Researcher: The target is the S4 domain protein YaaA: MKNIEKVKISTEFIKLDQFLKWLAVVDSGSEAKEVILNGEVKVNGDVEKRRGRKIYPEYKVEVFDKIYVVE

The starting antibody Fv is: VH: QVQLPESGPRLVKPSETLSLTCSVSGESNEDTQEYFTWIRQHPGKGLEWIGNIYDDGISKYSPSLKTRLTISIDTSKNQFYLRLNSATAADTAVYYCARVIQEFGTGRDPLGYKVVWGQGTTVTVSS VL: DIVMTQSPLSLPVTPGEPASISCRSSQSLLVSVGISNLDWYLQKPGQSPQLLIYLASNRASGVPDRFSGSGSGTYFTLKISRVEAEDVGVYYCMQTHNKPRTFGQGTKVEIK

Backbone model:
């Protein structure tokens, strides 16, 4: 069972690689890029391989054993 | 430093298209995200948001201008553009471009936020 | 549209005095505790706007300590602890919460 966490952003969006770094899912943008390119991240249910994918409020991001619901 | 639209008066006739260019220079940072914006200021009045453009070419427009407005970007030239069709006297203003820089740290650190402004371009719509 | 209402619209001050400007939004700008989508700008005479405060209370880089922002939700305040001559100009609040982004009417601060 995956852990679900709601997170709030103050910006219109946050790019996926910044999102993973900001939440400390990864330690750097380079690590975020690798995780994303390896297909380990889903955005709104679909595997996302673009590090620059824009994440907006109401989006859901799944990575490893966590689900983030953006507000 | 951000390079900005040329300053100085610009005369546009009614019904013509207003076109402005903003040039951006300076270092980009992989630890930031950014977008670009156009704002205007009518004579003796306050500030009005026109629209934003993002590095992927997606733009967002003020609803009052949307039907006449195009904002675009050429990342290879580090330029972004404003095009406002069917100009009227109500479009007379100083037009500003700006670069909005947002820095996300790690561990949910507070957002870093910086705005770099152009010097402004005076546009007059008159016969 | 979110309507931003500033008060006062004109603020004559004596150098060394404190100054306070309020900004009210027609809708909540709240993101989370301590974070609201409200920025403060200063436009000095003949200049482009410059960012003073972002997210209600964060001082932008290079902005002197005498400037501070506070407030949450729908009511916000910019304070200048001791006004200096270079602080004259028009102060604007701006919301970044919804589109269109909207500004207050401006508060003209001038030396009396």
């Amino acid at each position: 069972m995956k852990n679900i966490e709601k997170v709030k952003i103050s910006t219109e969006f946050i790019k996926l690689d910044q999102f993973l770094k900001w939440l400390a899912v990864v330690d750097s943008g380079s690590e975020a890029k690798e995780v994303i390119l390896n297909g380990e991240v889903k955005v709104n249910g679909d595997v996302e391989k673009r590090r620059g994918r824009k994440i907006y409020p109401e989006y859901k991001v799944e990575v490893f054993d966590k689900i983030y619901v953006v507000e | 430093q951000v390079q900005l639209p040329e300053s100085g008066p610009r005369l546009v006739k009614p019904s013509e298209t207003l076109s402005l260019t903003c040039s951006v220079s300076g270092e980009s940072n992989e630890d930031t995200q950014e977008y670009f914006t156009w704002i205007r200021q009518h004579p003796g009045k306050g500030l009005e948001w026109i629209g934003n453009i993002y590095d992927d070419g997606i733009s967002k427009y003020s609803p009052s201008l949307k039907t006449r407005l195009t904002i675009s970007i050429d990342t290879s030239k580090n330029q972004f553009y404003l095009r406002l069709n069917s100009a009227t006297a109500a479009d007379t203003a100083v037009y500003y471009c700006a670069r909005v820089i947002q820095e996300f740290g790690t561990g949910r650190d507070p957002l870093g936020y910086k705005v770099v402004w152009g010097q402004g371009t005076t546009v007059t719509v008159s016969s | 549209d979110i309507v931003m209402t500033q008060s006062p619209l004109s603020l004559p001050v004596t150098p060394g005095e404190p100054a306070s400007i309020s900004c009210r939004s027609s809708q909540s700008l709240l993101v989370s505790v301590g974070i609201s989508n409200l920025d403060w700008y200063l436009q000095k005479p003949g200049q482009s706007p410059q960012l003073l405060i972002y997210l209600a209370s964060n001082r932008a880089s290079g902005v002197p300590d005498r400037f501070s922002g506070s407030g949450s939700g729908t009511y916000f305040t910019l304070k200048i602890s001791r006004v200096e001559a270079e602080d004259v100009g028009v102060y604007y609040c701006m919301q970044t919460h919804n589109k269109p982004r909207t500004f207050g009417q401006g508060t003209k601060v001038e030396i009396k």

Modeller: All structures and binding effects here are predictions from modelled interfaces, not measurements.

Researcher: Numbering each chain sequentially, do heavy-chain D31N and G105E compromise recognition?

Modeller: Yes, predicted recognition is badly compromised. Heavy-chain Asp31 gives up the charge that pairs with target Lys21, and glutamate may crowd the loop where Gly105 grazes target Lys21 and Trp22. The mutant cannot be placed reliably, so both explanations are tentative.

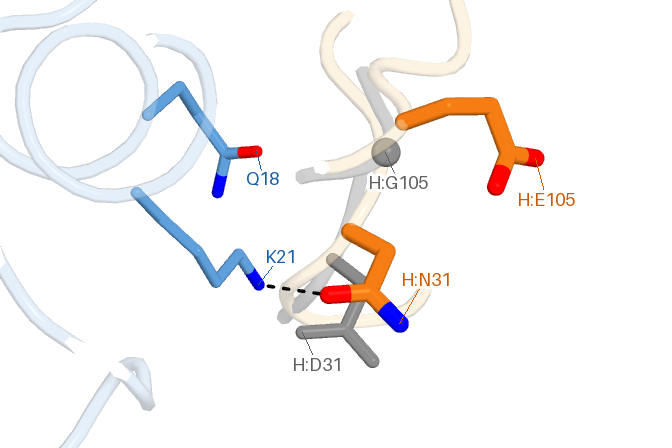
Heavy-chain D31N and G105E near target Gln18 and Lys21, with old side chains gray, new ones orange and target residues blue. Only one of the repeated predictions is pictured each time, with dashes for its possible hydrogen bonds; some don't hold up in repeat predictions, and the text doesn't count them.

Researcher: Would heavy-chain Y54R, T106V and L111M bind less well than the baseline?

Modeller: Yes, much less well in the prediction. Originally, Tyr54 hydrogen-bonds to target Glu12 and rests against Phe13, while heavy-chain Thr106 and Leu111 meet target Lys21 and Thr11, respectively. No dependable binding arrangement emerges to show which swap hurts.

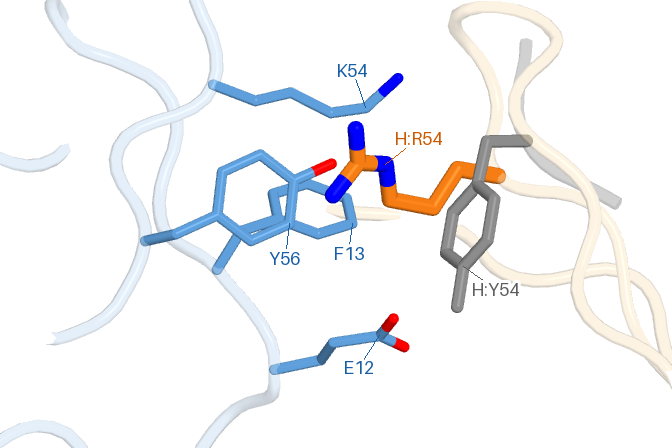
Heavy-chain Y54R, overlaid on the earlier pose, with target Glu12, Phe13, Lys54 and Tyr56.

Researcher: Are heavy-chain Y54A and P110R predicted to strengthen or weaken binding?

Modeller: They are predicted to strengthen it, and both enter the baseline. Ala54 loses the hydrogen bond to target Glu12 but fits against target Phe13 and Lys54. Heavy-chain Tyr35 now lies against target Glu12 and Phe13, perhaps because alanine makes room. Arg110 brushes target Trp22, though two backbone bonds to Trp22 and a salt bridge to target Lys15 disappear. Neither swap can take sole credit.

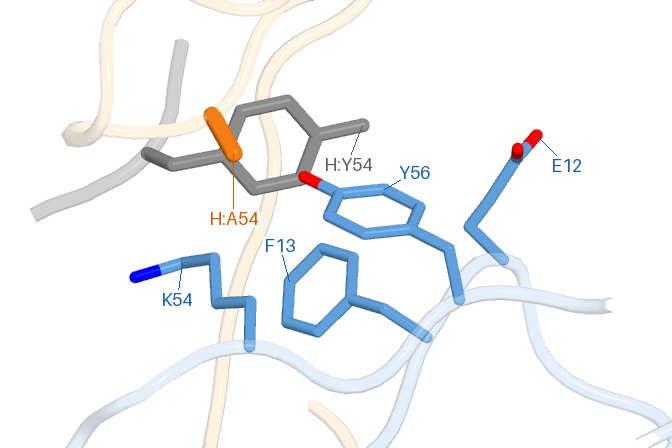
Heavy-chain Y54A with target Glu12, Phe13, Lys54 and Tyr56.

Researcher: Is the heavy-chain Y35H and G105N mutant worse at binding?

Modeller: Yes, it is computed to be worse. His35 still contacts target Glu12 and Phe13, but heavy-chain Gly107 loses its backbone bond to target Trp22. Replacing the flexible glycine at 105 may strain that loop, CDR-H3.

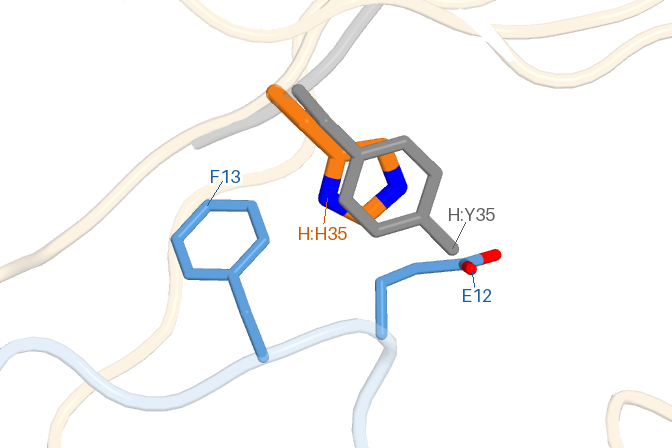
Heavy-chain Y35H with target Glu12 and Phe13.

Researcher: How does heavy-chain T106Y and D109G plus light-chain R101Y compare with the baseline?

Modeller: Its predicted affinity is higher, so all three carry forward. Where Thr106 only skims target Lys21, the larger Tyr106 covers Lys21, Ala24 and Asp27 and hydrogen-bonds to Asp27. Gly109 remains marginal, while heavy-chain Gly107 and Arg108 gain backbone-to-backbone bonds with target Lys21 and Trp22. Light-chain Tyr101 replaces a salt bridge to target Glu12 with a hydrogen bond and packing.

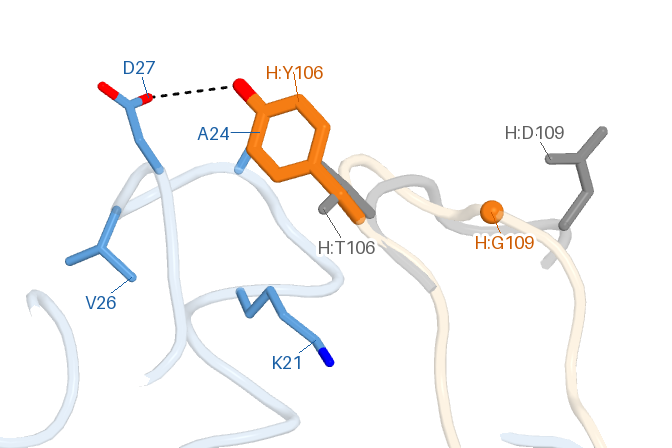
Heavy-chain T106Y and D109G with target Lys21, Ala24, Val26 and Asp27.

Researcher: Do heavy-chain G107I and R108K weaken binding?

Modeller: Yes, modelled binding drops sharply. Lys108 keeps arginine's contacts with target Glu5, Trp22 and Leu23, but Ile107 loses the backbone bond to target Lys21. A branched residue may resist the turn glycine allows, although lysine could share the blame.

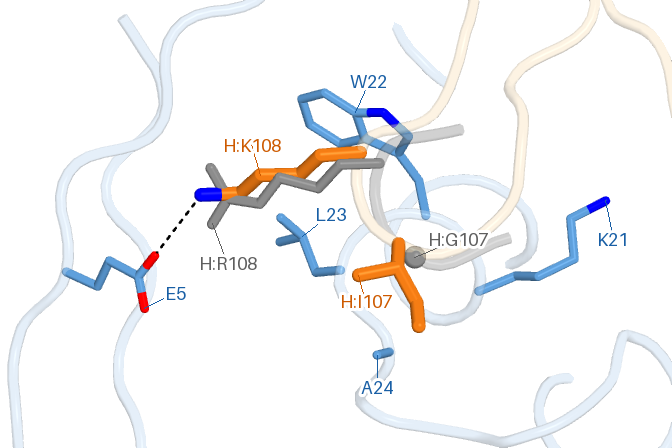
Heavy-chain G107I and R108K with target Glu5, Lys21, Trp22 and Leu23.

Researcher: Does heavy-chain F104K compromise recognition?

Modeller: Yes, severely, according to the prediction. Phe104 nestles among target Thr11, Ile14, Gln18 and Trp22, its backbone bonding to Gln18 and Lys21. The mutant has no reliable placement, plausibly because this partly nonpolar patch suits a ring far better than a charge.

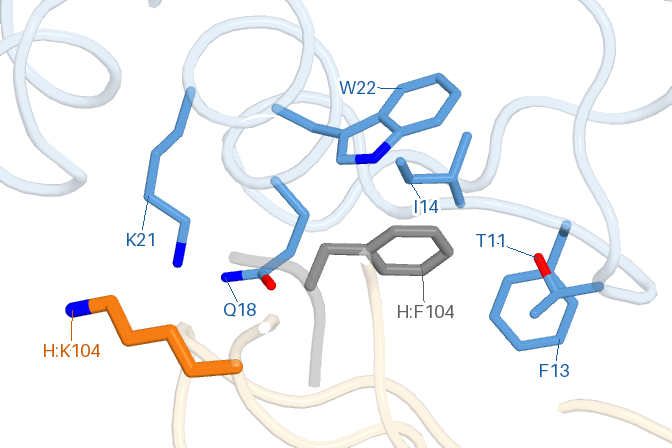
Heavy-chain F104K, overlaid on the earlier pose, with target Thr11, Ile14, Gln18 and Trp22.

Researcher: Would heavy-chain Y106R bind less well than the baseline?

Modeller: Yes, weaker binding is expected. Arg106 forms a salt bridge with target Asp27 but no longer covers Lys21 and Ala24, and heavy-chain Gly107 loses its bond to target Lys21. The charge pair apparently cannot repay those losses.

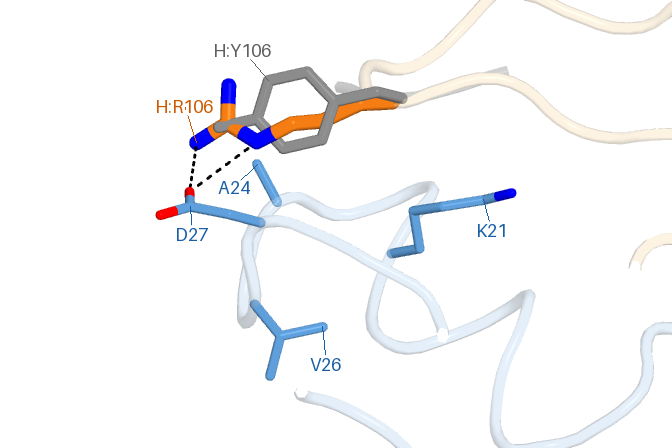
Heavy-chain Y106R with target Lys21, Ala24, Val26 and Asp27.

Researcher: Does heavy-chain Y106S strengthen or weaken binding?

Modeller: It is predicted to weaken it greatly. Serine keeps a hydroxyl but hardly reaches target Lys21 and Asp27. Together with arginine, this suggests the position needs both reach and a broad packing surface.

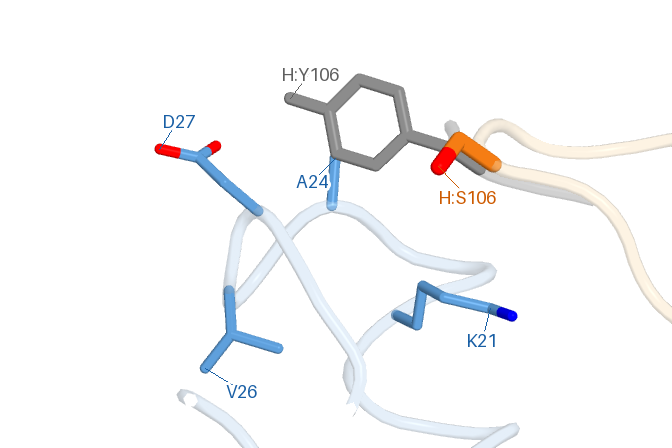
Heavy-chain Y106S with target Lys21, Ala24, Val26 and Asp27.

Researcher: Is light-chain Y101K worse at binding?

Modeller: No, it is computed to be about equivalent, and Tyr101 stays. Lysine makes a salt bridge with target Glu12 in place of tyrosine's hydrogen bond and packing. Either way of engaging the carboxylate seems adequate.

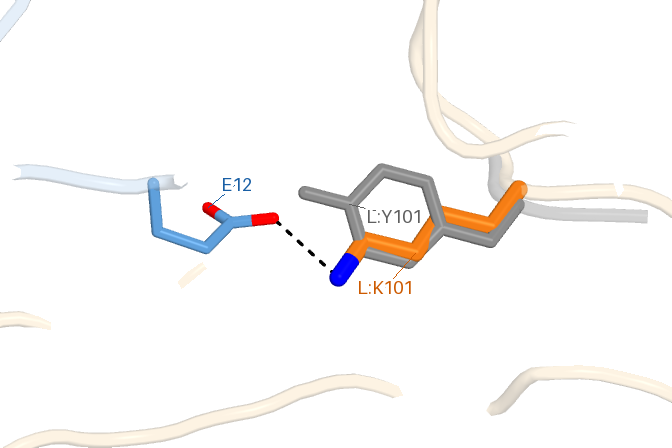
Light-chain Y101K with target Glu12.

Researcher: How does the heavy-chain K60R, Q102Y and G109N mutant compare?

Modeller: Its predicted affinity falls far short of the baseline. Arg60 gains a salt bridge to target Glu12, Tyr102 still meets target Thr11, and Asn109 makes no lasting contact. However, heavy-chain Asn52 loses its bond to Glu12, and heavy-chain Tyr35 and Ala54 leave target Phe13. The new pairing may come at its neighbours' expense.

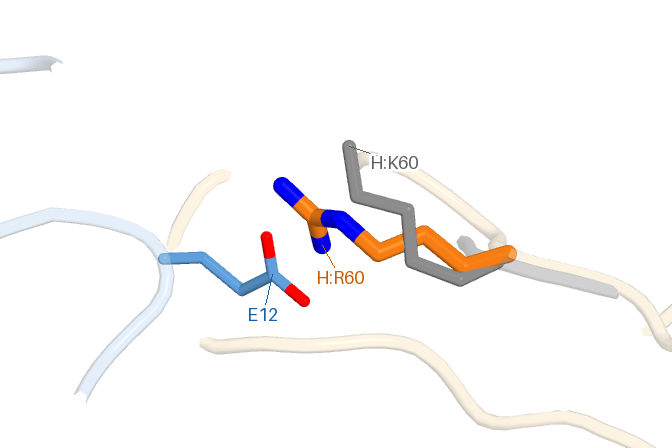
Heavy-chain K60R with target Glu12, the old binder overlaid on the new pose.

Researcher: Does light-chain V33E weaken binding?

Modeller: No, modelled binding strengthens, and Glu33 joins the baseline. Neither residue at this CDR-L1 position consistently touches the target, so the contacts do not explain the gain.

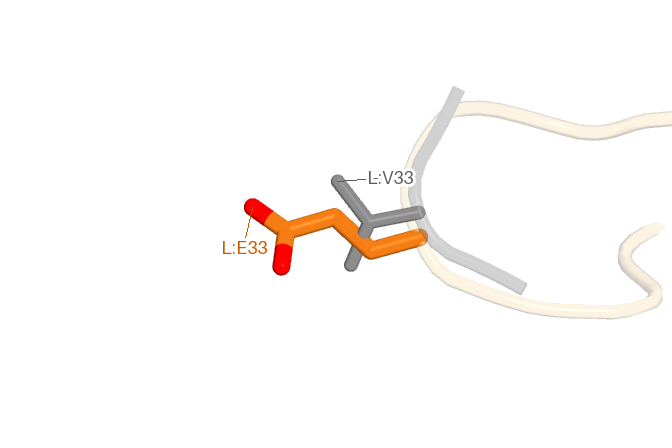
Light-chain V33E, with no target residue near enough to draw.

Researcher: Do heavy-chain I58L and F104L compromise recognition?

Modeller: Yes, predicted recognition suffers. Leu58 preserves the contact with target Tyr56. Leu104 still meets target Ile14 and Trp22, but loses packing against Thr11 and Gln18 and the backbone bond to Lys21. Leucine probably fills too little of the patch.

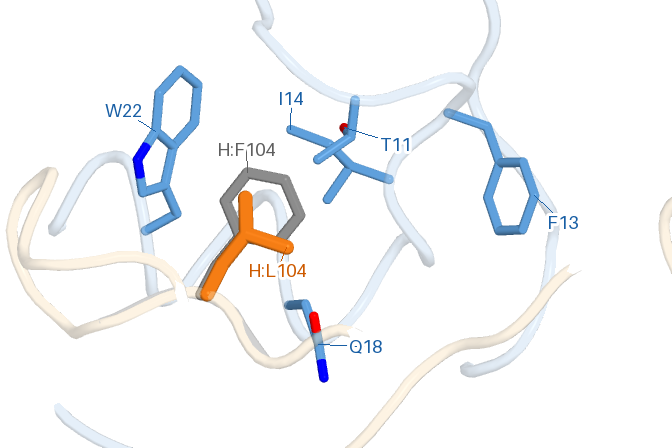
Heavy-chain F104L with target Thr11, Ile14, Gln18 and Trp22.

Researcher: Would heavy-chain R108V bind less well?

Modeller: Yes, it is expected to. Valine retains the contacts with target Trp22 and Leu23 but cannot form the salt bridge to Glu5. Backbone bonds from other heavy-chain residues to target Gln18 and Lys21 also vanish, so arginine may help seat the wider interface.

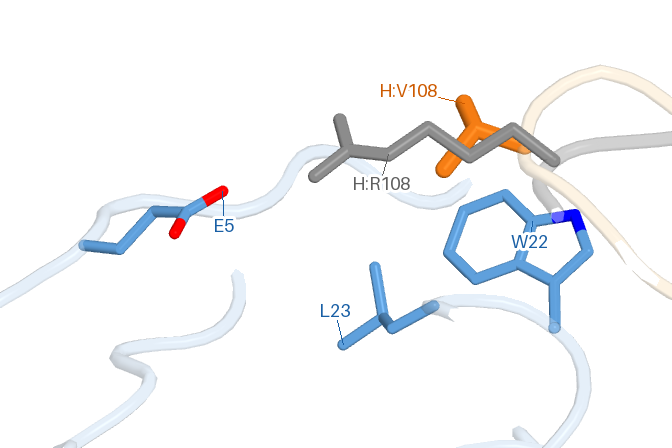
Heavy-chain R108V with target Glu5, Trp22 and Leu23.

Researcher: Do heavy-chain T32D and F104E with light-chain Y101R strengthen or weaken binding?

Modeller: They are predicted to weaken it greatly. Asp32 keeps the backbone bond to target Lys15, and Arg101 pairs with target Glu12. Glu104 gains a salt bridge to target Lys21 but abandons Thr11, Ile14 and Trp22. That is the likeliest cost, given the other swaps at 104.

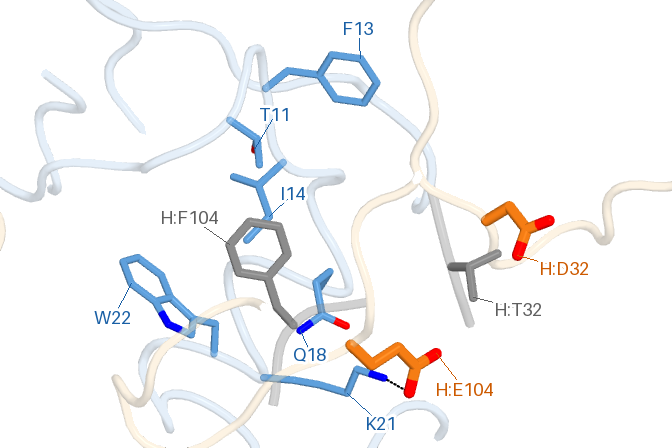
Heavy-chain F104E and T32D with target Thr11, Ile14, Gln18, Lys21 and Trp22.

Researcher: Is heavy-chain G105N and L111P plus light-chain H97Y worse than the baseline?

Modeller: Yes, computed binding is far worse. Light-chain Tyr97 picks up target Lys8, but heavy-chain Pro111 and Asn105 lose touch with target Thr11 and Trp22, respectively. CDR-H1 also loses bonds to target Lys15, Gln18 and Arg51. Adding proline and removing glycine may reshape CDR-H3 and shift the binder.

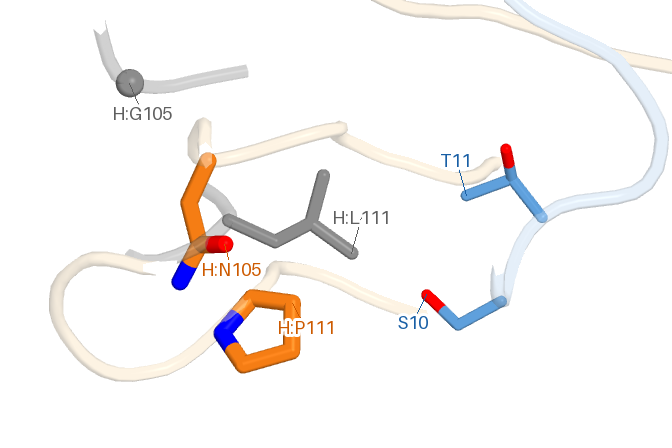
Heavy-chain L111P and G105N with target Ser10 and Thr11.

Researcher: Which design is best overall?

Modeller: The one carrying heavy-chain Y54A, T106Y, D109G and P110R with light-chain V33E and R101Y. It has a confidently modelled interface and is predicted to bind far better than the start: VH: QVQLPESGPRLVKPSETLSLTCSVSGESNEDTQEYFTWIRQHPGKGLEWIGNIADDGISKYSPSLKTRLTISIDTSKNQFYLRLNSATAADTAVYYCARVIQEFGYGRGRLGYKVVWGQGTTVTVSS VL: DIVMTQSPLSLPVTPGEPASISCRSSQSLLVSEGISNLDWYLQKPGQSPQLLIYLASNRASGVPDRFSGSGSGTYFTLKISRVEAEDVGVYYCMQTHNKPYTFGQGTKVEIK

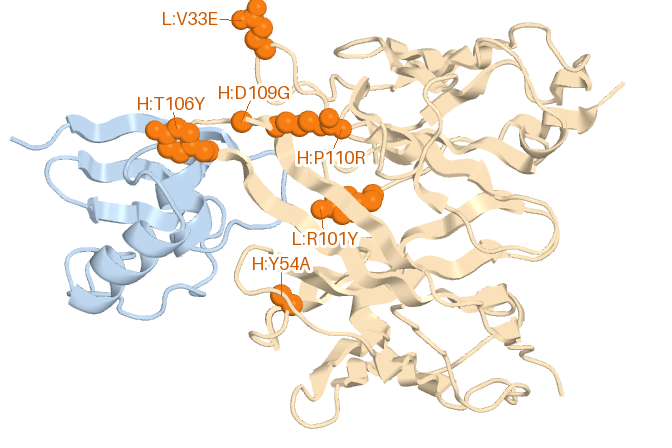
The final complex, target pale blue and binder pale orange, with side chains changed from the start as orange spheres.

Researcher: What does this target want from a binder?

Modeller: The predictions favor an interface built on heavy-chain CDR-H3: phenylalanine at 104 against target Ile14 and Trp22, tyrosine at 106 across target Lys21, Ala24 and Asp27, and arginine at 108 reaching target Glu5. They also favor keeping heavy-chain Gly105, Gly107, Leu111 and a small residue at 54, though that evidence comes from combined swaps. Light-chain 101 can engage target Glu12 through tyrosine or lysine, and glutamate at light-chain 33 helps for unclear reasons.

They argue against charging or shrinking heavy-chain 104 and 106, stiffening that loop, or adding a salt bridge at the cost of existing packing and backbone bonds.